A binder for this site on an actinomycete LuxR C-terminal-related transcriptional regulator faced a mixed chemical problem: long, positively charged arginines lay beside a largely nonpolar helical surface, so charge pairing and close packing had to coexist.

Target sequence: MNSSMGGAHLLTQEDRDLLVLLAECTSDEQIARRALMSVRTVRRRIARIMALLSVNNRYALGIAVSSLDLVAYREGADKVLVGSARP

Starting nanobody (VHH): QVQLQESGGGLVQPGGSLRLSCTASESLSSLVNLGWYRQISGKERELVARIDADDDRADYSDSVKGRFTITRDNTKNTVYLQMNSLKRGDTAVYYCNAAKLRGGTVYMIWGQGTQVTVSS

Predicted structure:
Amino acid sequence: MNSSMGGAHLLTQEDRDLLVLLAECTSDEQIARRALMSVRTVRRRIARIMALLSVNNRYALGIAVSSLDLVAYREGADKVLVGSARP
Amino acid sequence: QVQLQESGGGLVQPGGSLRLSCTASESLSSLVNLGWYRQISGKERELVARIDADDDRADYSDSVKGRFTITRDNTKNTVYLQMNSLKRGDTAVYYCNAAKLRGGTVYMIWGQGTQVTVSS
């Protein structure tokens, strides 16, 4: 059983918006500028989400987000990057 | 390196109250997630309550909502769980939990646990 299932329902819309930025941006500095936050705040909030989902690093976070279909990500009109249906 | 020490567990009758305390060996501001989990005998450890490290927003499991309150005192590096209207189903080992971000990695930190027994 995926233990992160117990914490995923606690994600706020603000958390989900941040996960979208994490998928779209190439650095924490870019996330911070787009979210109007400090880099420290960005890092701490991402760490909070990781703790809530019981993952230890951002690679594992990406897997969890995709597996749980927590965000939809679109880069341009020709591409959709989403943890769609988990078969 | 970060250590968490729980206290306040014990034996209580149904309907009673207890307050658990968890003291961290460093500033709570260096931690990113503060909370309490419990392990009911024969079951997996489950979230009870958590409090945001940067503000006082708190989240509770449905089974304790309205009965338990999590708070923190940054001057004492301590997180509290006030447990009211206790039920026999609340009998468990309660664990304090925190997370620390270091080098892009989140490290989960657990206390040793404190027993809460709600006896008939």

Residues were numbered sequentially along each chain, not by an antibody scheme. All structures and binding outcomes were computed, and none was tested by experiment.

Initially, the binder's CDR1 lay against target Arg44, Ala47 and Ala51, while CDR2 aspartates paired with target Arg44 and Arg48. CDR3 covered target Arg43, Ala47, Met50, Ala51 and Asn56. Each design was made from the running best and compared with it.

## Design 1

The substitution p.Asp59Arg replaced a CDR2 aspartate that touched target Leu10 and formed a salt bridge with target Arg48. Predicted affinity rose, making this the running best. Arg59 paired with target Asp15 and packed against Leu10 and Leu52, while binder Asp54 picked up Arg48. Although two CDR1 contacts were lost, the new charge pairs probably compensated.

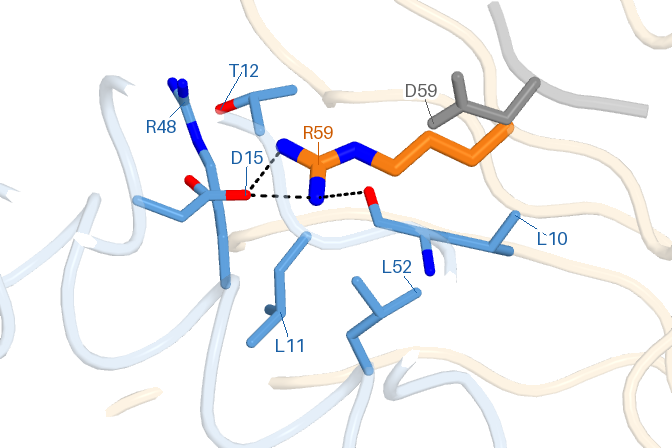
Binder p.Asp59Arg near target Leu10, Asp15, Arg48 and Leu52, with the old side chain gray, the new one orange and target residues blue. In every panel, a dashed line is a polar contact in that particular model; some don't hold up in repeat predictions, and the text doesn't count them.

## Design 2

This design combined p.Arg59His with p.Val106Ala. Arg59 had paired with target Asp15; Val106, in CDR3, had packed against target Ala47, Met50 and Asn56 and hydrogen-bonded to Asn56 through its backbone. Predicted affinity fell sharply, and no reliable binding mode emerged. Lost charge or lost nonpolar bulk could each have been responsible.

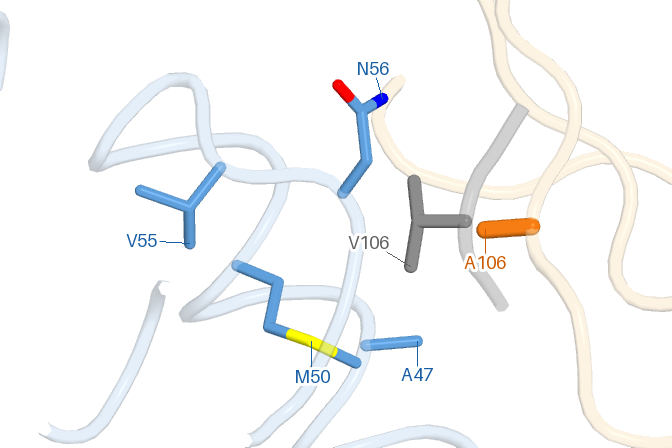
Binder p.Val106Ala laid onto the earlier design's pose, near target Ala47, Met50 and Asn56.

## Design 3

In CDR2, p.Asp52Glu lengthened a side chain that lay against target Arg48 and formed a salt bridge with it. The change was predicted to be severely damaging. The complex could not be placed with confidence; since charge was conserved, the extra methylene may have fitted poorly.

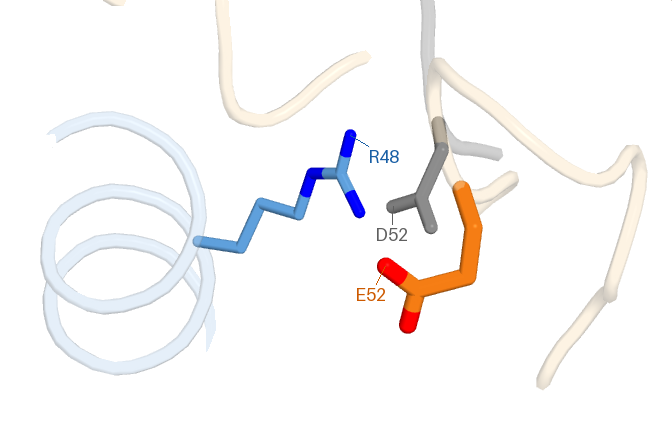
Binder p.Asp52Glu superposed on the earlier design's pose, beside target Arg48.

## Design 4

Met108 of CDR3, which touched only target Ala51, was altered by p.Met108Phe. This was expected to enhance affinity, and the design became the running best. Phe108 retained Ala51 and reached target Ser54, Val55 and Asn56, suggesting that a flat ring covered the end of this helix more fully.

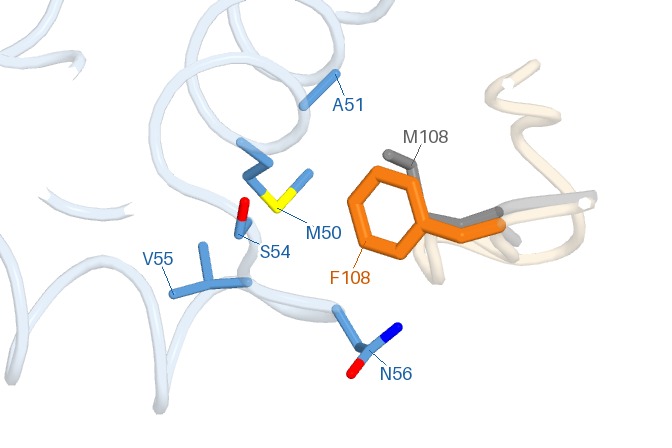
Binder p.Met108Phe with target Ala51, Ser54, Val55 and Asn56.

## Design 5

Another CDR3 substitution, p.Leu101Phe, enlarged a residue resting on target Arg43 and Ala47. Predicted affinity fell. The ring kept Ala47 but exchanged Arg43 for target Met50, so leucine may have been better shaped to lie along the arginine.

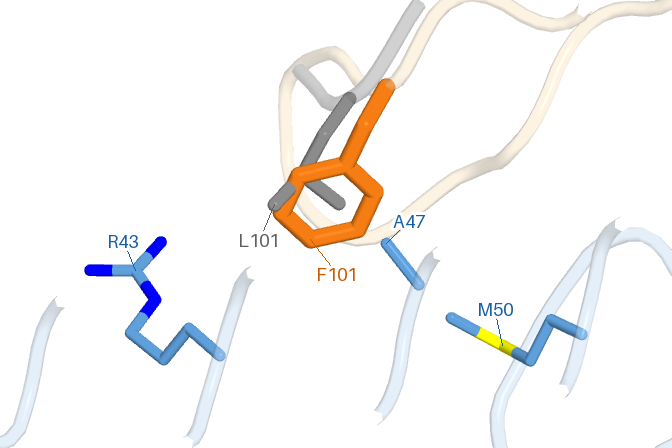
Binder p.Leu101Phe with target Arg43, Ala47 and Met50.

## Design 6

In CDR1, p.Asn33His replaced a residue that only grazed target Arg48 and Ala51. It was expected to reduce affinity greatly. His33 packed against Ala51 and binder Arg50 met target Leu52, but binder Val32 lost Arg48 and binder Arg59 lost its packing on Leu52. The rigid ring may have displaced its neighbors.

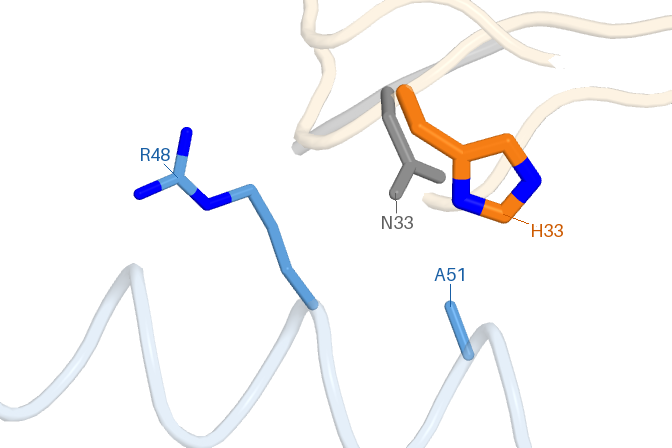
Binder p.Asn33His beside target Arg48 and Ala51.

## Design 7

Val32 of CDR1 sat against target Ala47 and Arg48 before p.Val32Gln was introduced. Predicted affinity dropped steeply, and the model found no dependable pose. A longer, polar side chain was probably ill suited to close packing on alanine.

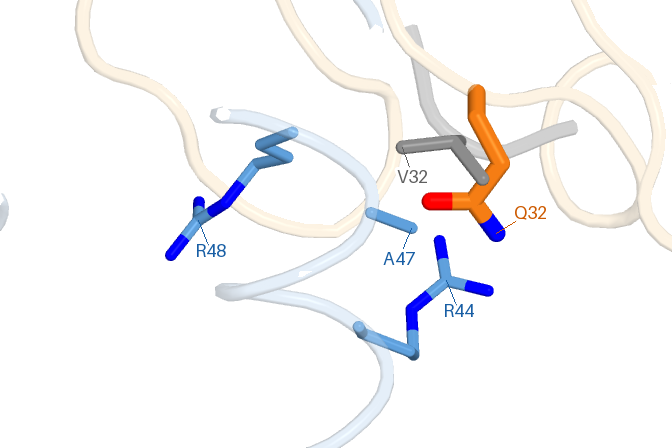
Binder p.Val32Gln laid onto the earlier design's pose, near target Arg44, Ala47 and Arg48.

## Design 8

The CDR2 substitution p.Arg57Gly removed a side chain that formed a salt bridge with target Glu14. It was predicted to be tolerated, with little change, and the running best was retained. Gly57 made no consistent target contact, implying that this particular ion pair had contributed little.

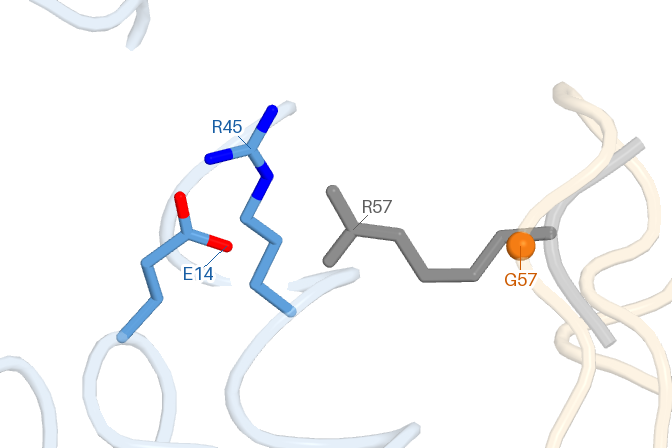
Binder p.Arg57Gly with target Glu14 and Arg45.

## Design 9

With p.Phe108Ile, a branched aliphatic group replaced the ring spanning target Ala51, Ser54, Val55 and Asn56. The predicted loss of affinity was large, and no convincing complex formed. Hydrophobicity alone seemed insufficient: isoleucine branches near the backbone and lacks the reach of methionine or phenylalanine.

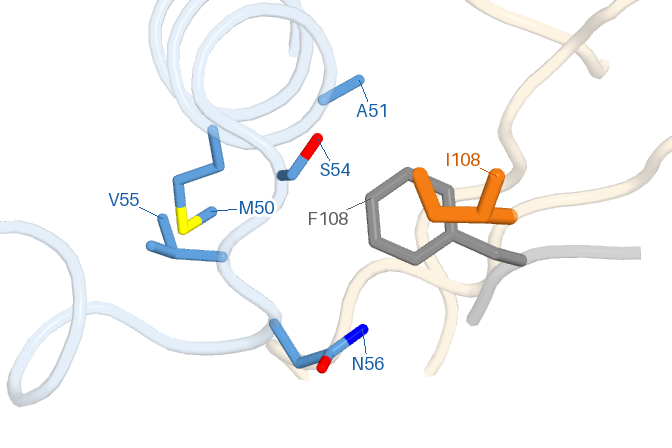
Binder p.Phe108Ile near target Ala51, Ser54, Val55 and Asn56.

## Design 10

The substitution p.Val106Pro altered the residue that packed against target Ala47 and Met50 and shared backbone hydrogen bonds with target Asn56. It was predicted to be highly damaging, leaving the binding mode unresolved. Proline has no amide hydrogen and restricts the backbone, which probably disrupted the pairing with Asn56.

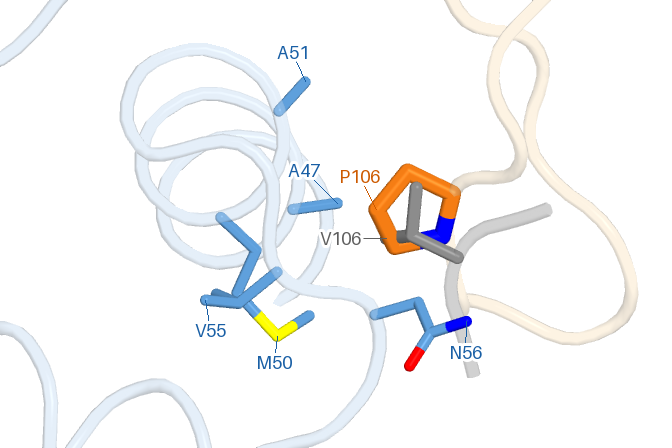
Binder p.Val106Pro with target Ala47, Met50 and Asn56.

## Design 11

Here p.Asn33Gln accompanied p.Arg59Asp, a return to the starting residue. Asn33 had brushed target Arg48 and Ala51, while Arg59 had engaged target Asp15, Leu52 and the Leu10 backbone. The pair was predicted to be advantageous and became the running best.

Gln33 made only light contacts, and Asp59 packed against Leu10. Binder Arg57 took over the bonds to Asp15 and the Leu10 backbone, and binder Arg50 packed against Leu52. This handover may explain why Arg59 had become dispensable, although neither substitution could be credited alone.

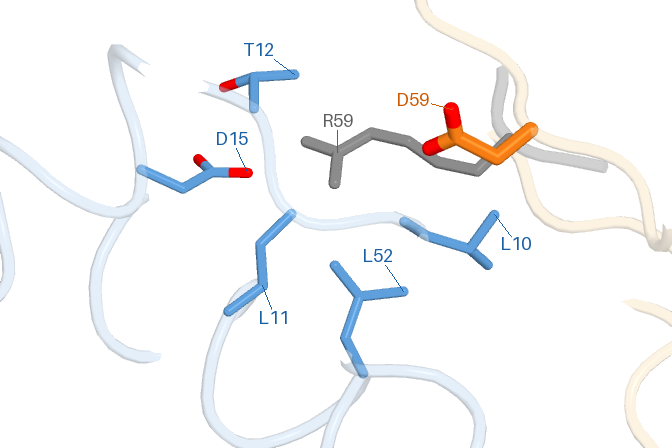
Binder p.Arg59Asp near target Leu10, Asp15 and Leu52.

## Design 12

Next, p.Asp59Glu extended the acid that rested on target Leu10. This was expected to reduce affinity. Glu59 gained a salt bridge with target Arg48 but left Leu10, while binder Arg57 lost its hydrogen bond to Leu10 and approached the like-charged target Arg45. The disturbance apparently outweighed the new ion pair.

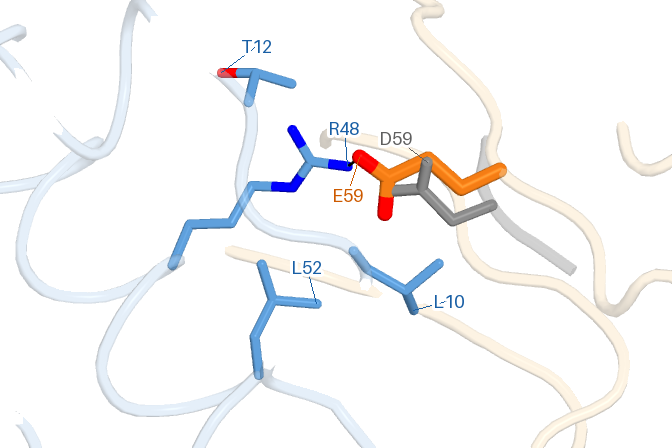
Binder p.Asp59Glu with target Leu10, Arg48 and Leu52.

## Design 13

This design joined p.Leu31Phe in CDR1 with p.Arg57Asp. Leu31 had hydrogen-bonded to target Arg44 through its backbone; Arg57 had bound target Asp15 and the Leu10 backbone, close to Arg48. Predicted affinity fell markedly. Phe31 kept the backbone bond, whereas Asp57 had no persistent contact. Losing the new role of Arg57 was a plausible cause, but an effect of Phe31 was not excluded.

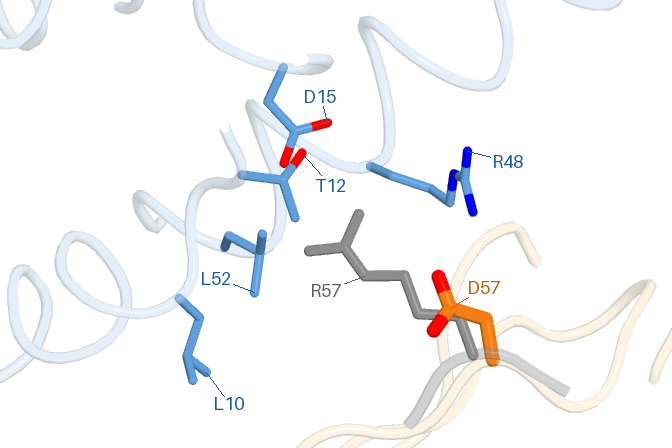
Binder p.Arg57Asp near target Leu10, Asp15 and Arg48.

## Design 14

The substitution p.Asp52Gly removed the carboxylate paired with target Arg48. Predicted affinity was essentially unchanged, and the running best stayed in place. Gly52 scarcely reached Arg48, but binder Gln33 now packed against and hydrogen-bonded to it, and the binder Ser29 backbone bonded to target Arg44. These contacts probably offset the missing salt bridge.

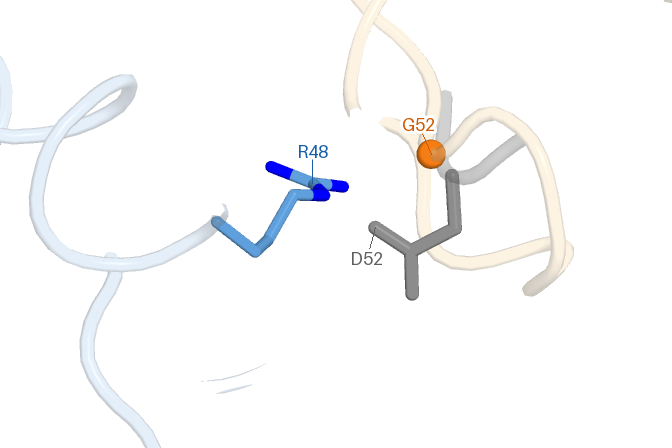
Binder p.Asp52Gly beside target Arg48.

## Design 15

The salt bridge from binder Asp52 to target Arg48 was probed again by p.Asp52Glu, now in the background containing Gln33, Asp59 and Phe108. Predicted affinity declined. Glu52 kept both the packing and the salt bridge, so the contacts did not explain the loss. Across the variants, this position seemed to accept less bulk more readily than more.

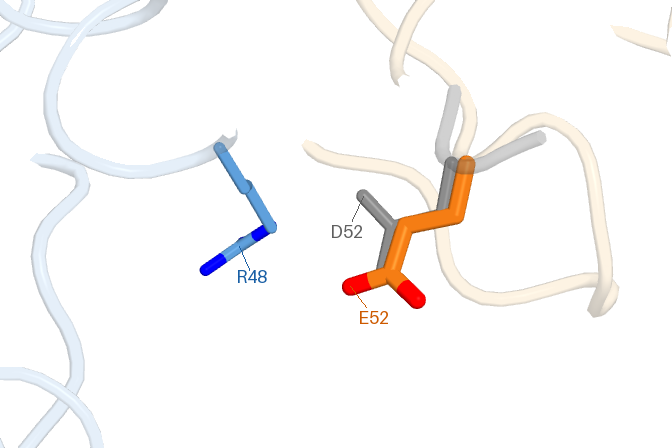
Binder p.Asp52Glu beside target Arg48.

## Design 16

The substitutions p.Asp54Val and p.Leu101Met changed, respectively, a CDR2 salt-bridge partner of target Arg44 and the leucine lying on target Arg43 and Ala47. Together they were expected to reduce affinity substantially. Val54 packed against Arg44, binder Asp52 acquired a salt bridge to it, and Met101 kept the leucine's contacts. The lost charge may have mattered, but the two effects were not separated.

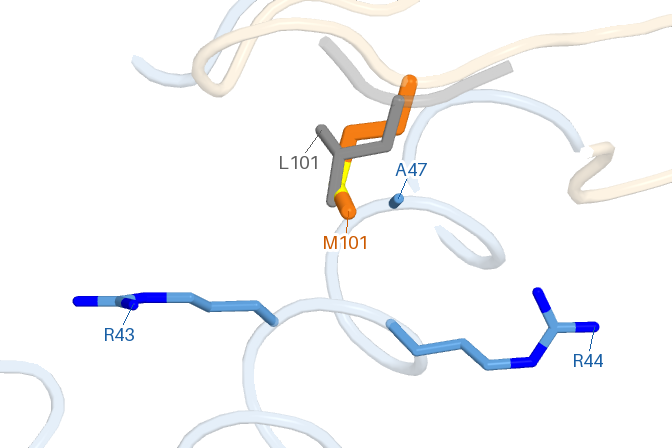
Binder p.Leu101Met with target Arg43, Arg44 and Ala47.

## Design 17

This design paired p.Gln33Tyr with p.Val106Ser. Gln33 had lightly touched target Arg48, Ala51 and Leu52; Val106 had contacted target Ala47, Met50 and Asn56. The combination was predicted to be very damaging, and no trustworthy pose was obtained. A ring at 33 or weaker nonpolar packing at 106 could each have accounted for it.

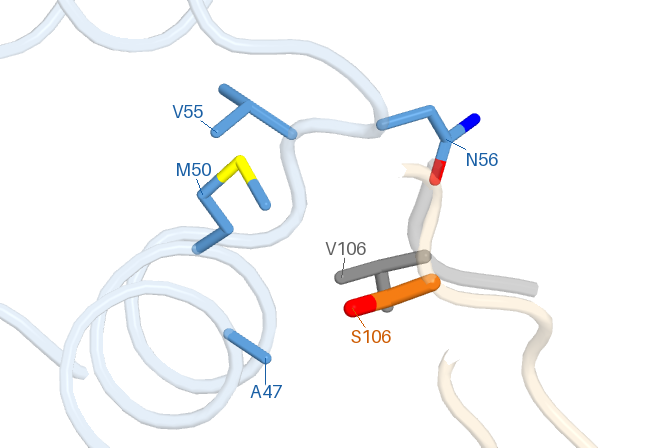
Binder p.Val106Ser near target Ala47, Met50 and Asn56.

## Design 18

The substitution p.Leu31Arg placed a positive charge on the residue whose backbone bonded to target Arg44. Predicted affinity fell heavily, with no well-defined complex. Repulsion from target Arg40 and Arg44 was a possible cause, as was loss of a leucine that helped shape CDR1.

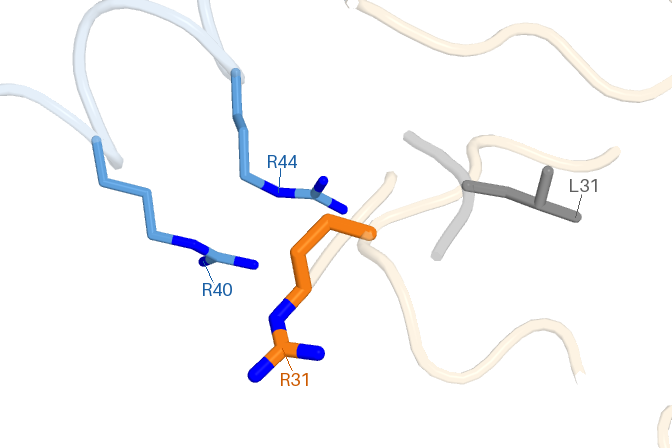
Binder p.Leu31Arg laid onto the earlier design's pose, near target Arg40 and Arg44.

## The resulting binder and the target's preferences

Design 11 was the best overall. It differed from the start only by p.Asn33Gln and p.Met108Phe, and its predicted affinity was much higher, although confidence in the modelled interface was moderate.

Final sequence: QVQLQESGGGLVQPGGSLRLSCTASESLSSLVQLGWYRQISGKERELVARIDADDDRADYSDSVKGRFTITRDNTKNTVYLQMNSLKRGDTAVYYCNAAKLRGGTVYFIWGQGTQVTVSS

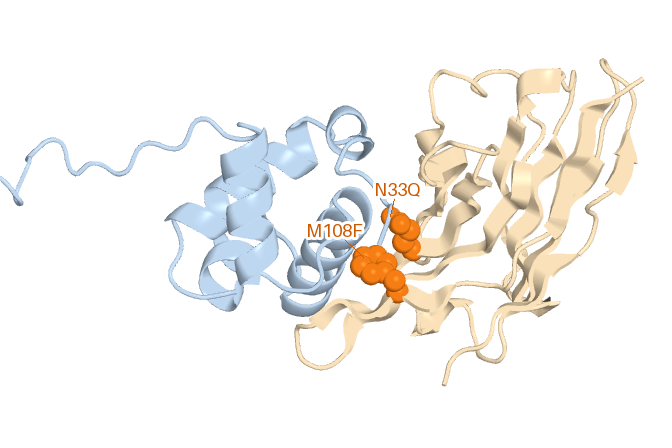
The whole final complex, with the target pale blue, the binder pale orange and side chains differing from the start shown as orange spheres.

The predictions favored close nonpolar packing along target Arg43 to Asn56: compact Val32 on Ala47, Leu101 on Arg43 and Ala47, Val106 on Ala47 and Met50 with its backbone free to pair with Asn56, and aromatic Phe108 over Ala51 and Ser54. The preferred design also met target Arg44 with binder Asp54 and the Leu31 backbone, and target Arg48 with binder Asp52, although glycine was tolerated there. Both improvements involving binder position 59 placed an arginine against target Asp15, ultimately Arg57, supported by Gln33 and Asp59 in the same design.

The predictions disfavored glutamate at binder positions 52 and 59, arginine at 31, glutamine at 32, rings at 33, phenylalanine at 101, proline at 106 and isoleucine at 108. Small residues at 106, valine at 54 and aspartate at 57 were also suspect, though tested only in pairs. Overall, the models favored side chains that fitted without displacing their neighbors over those that merely added a salt bridge.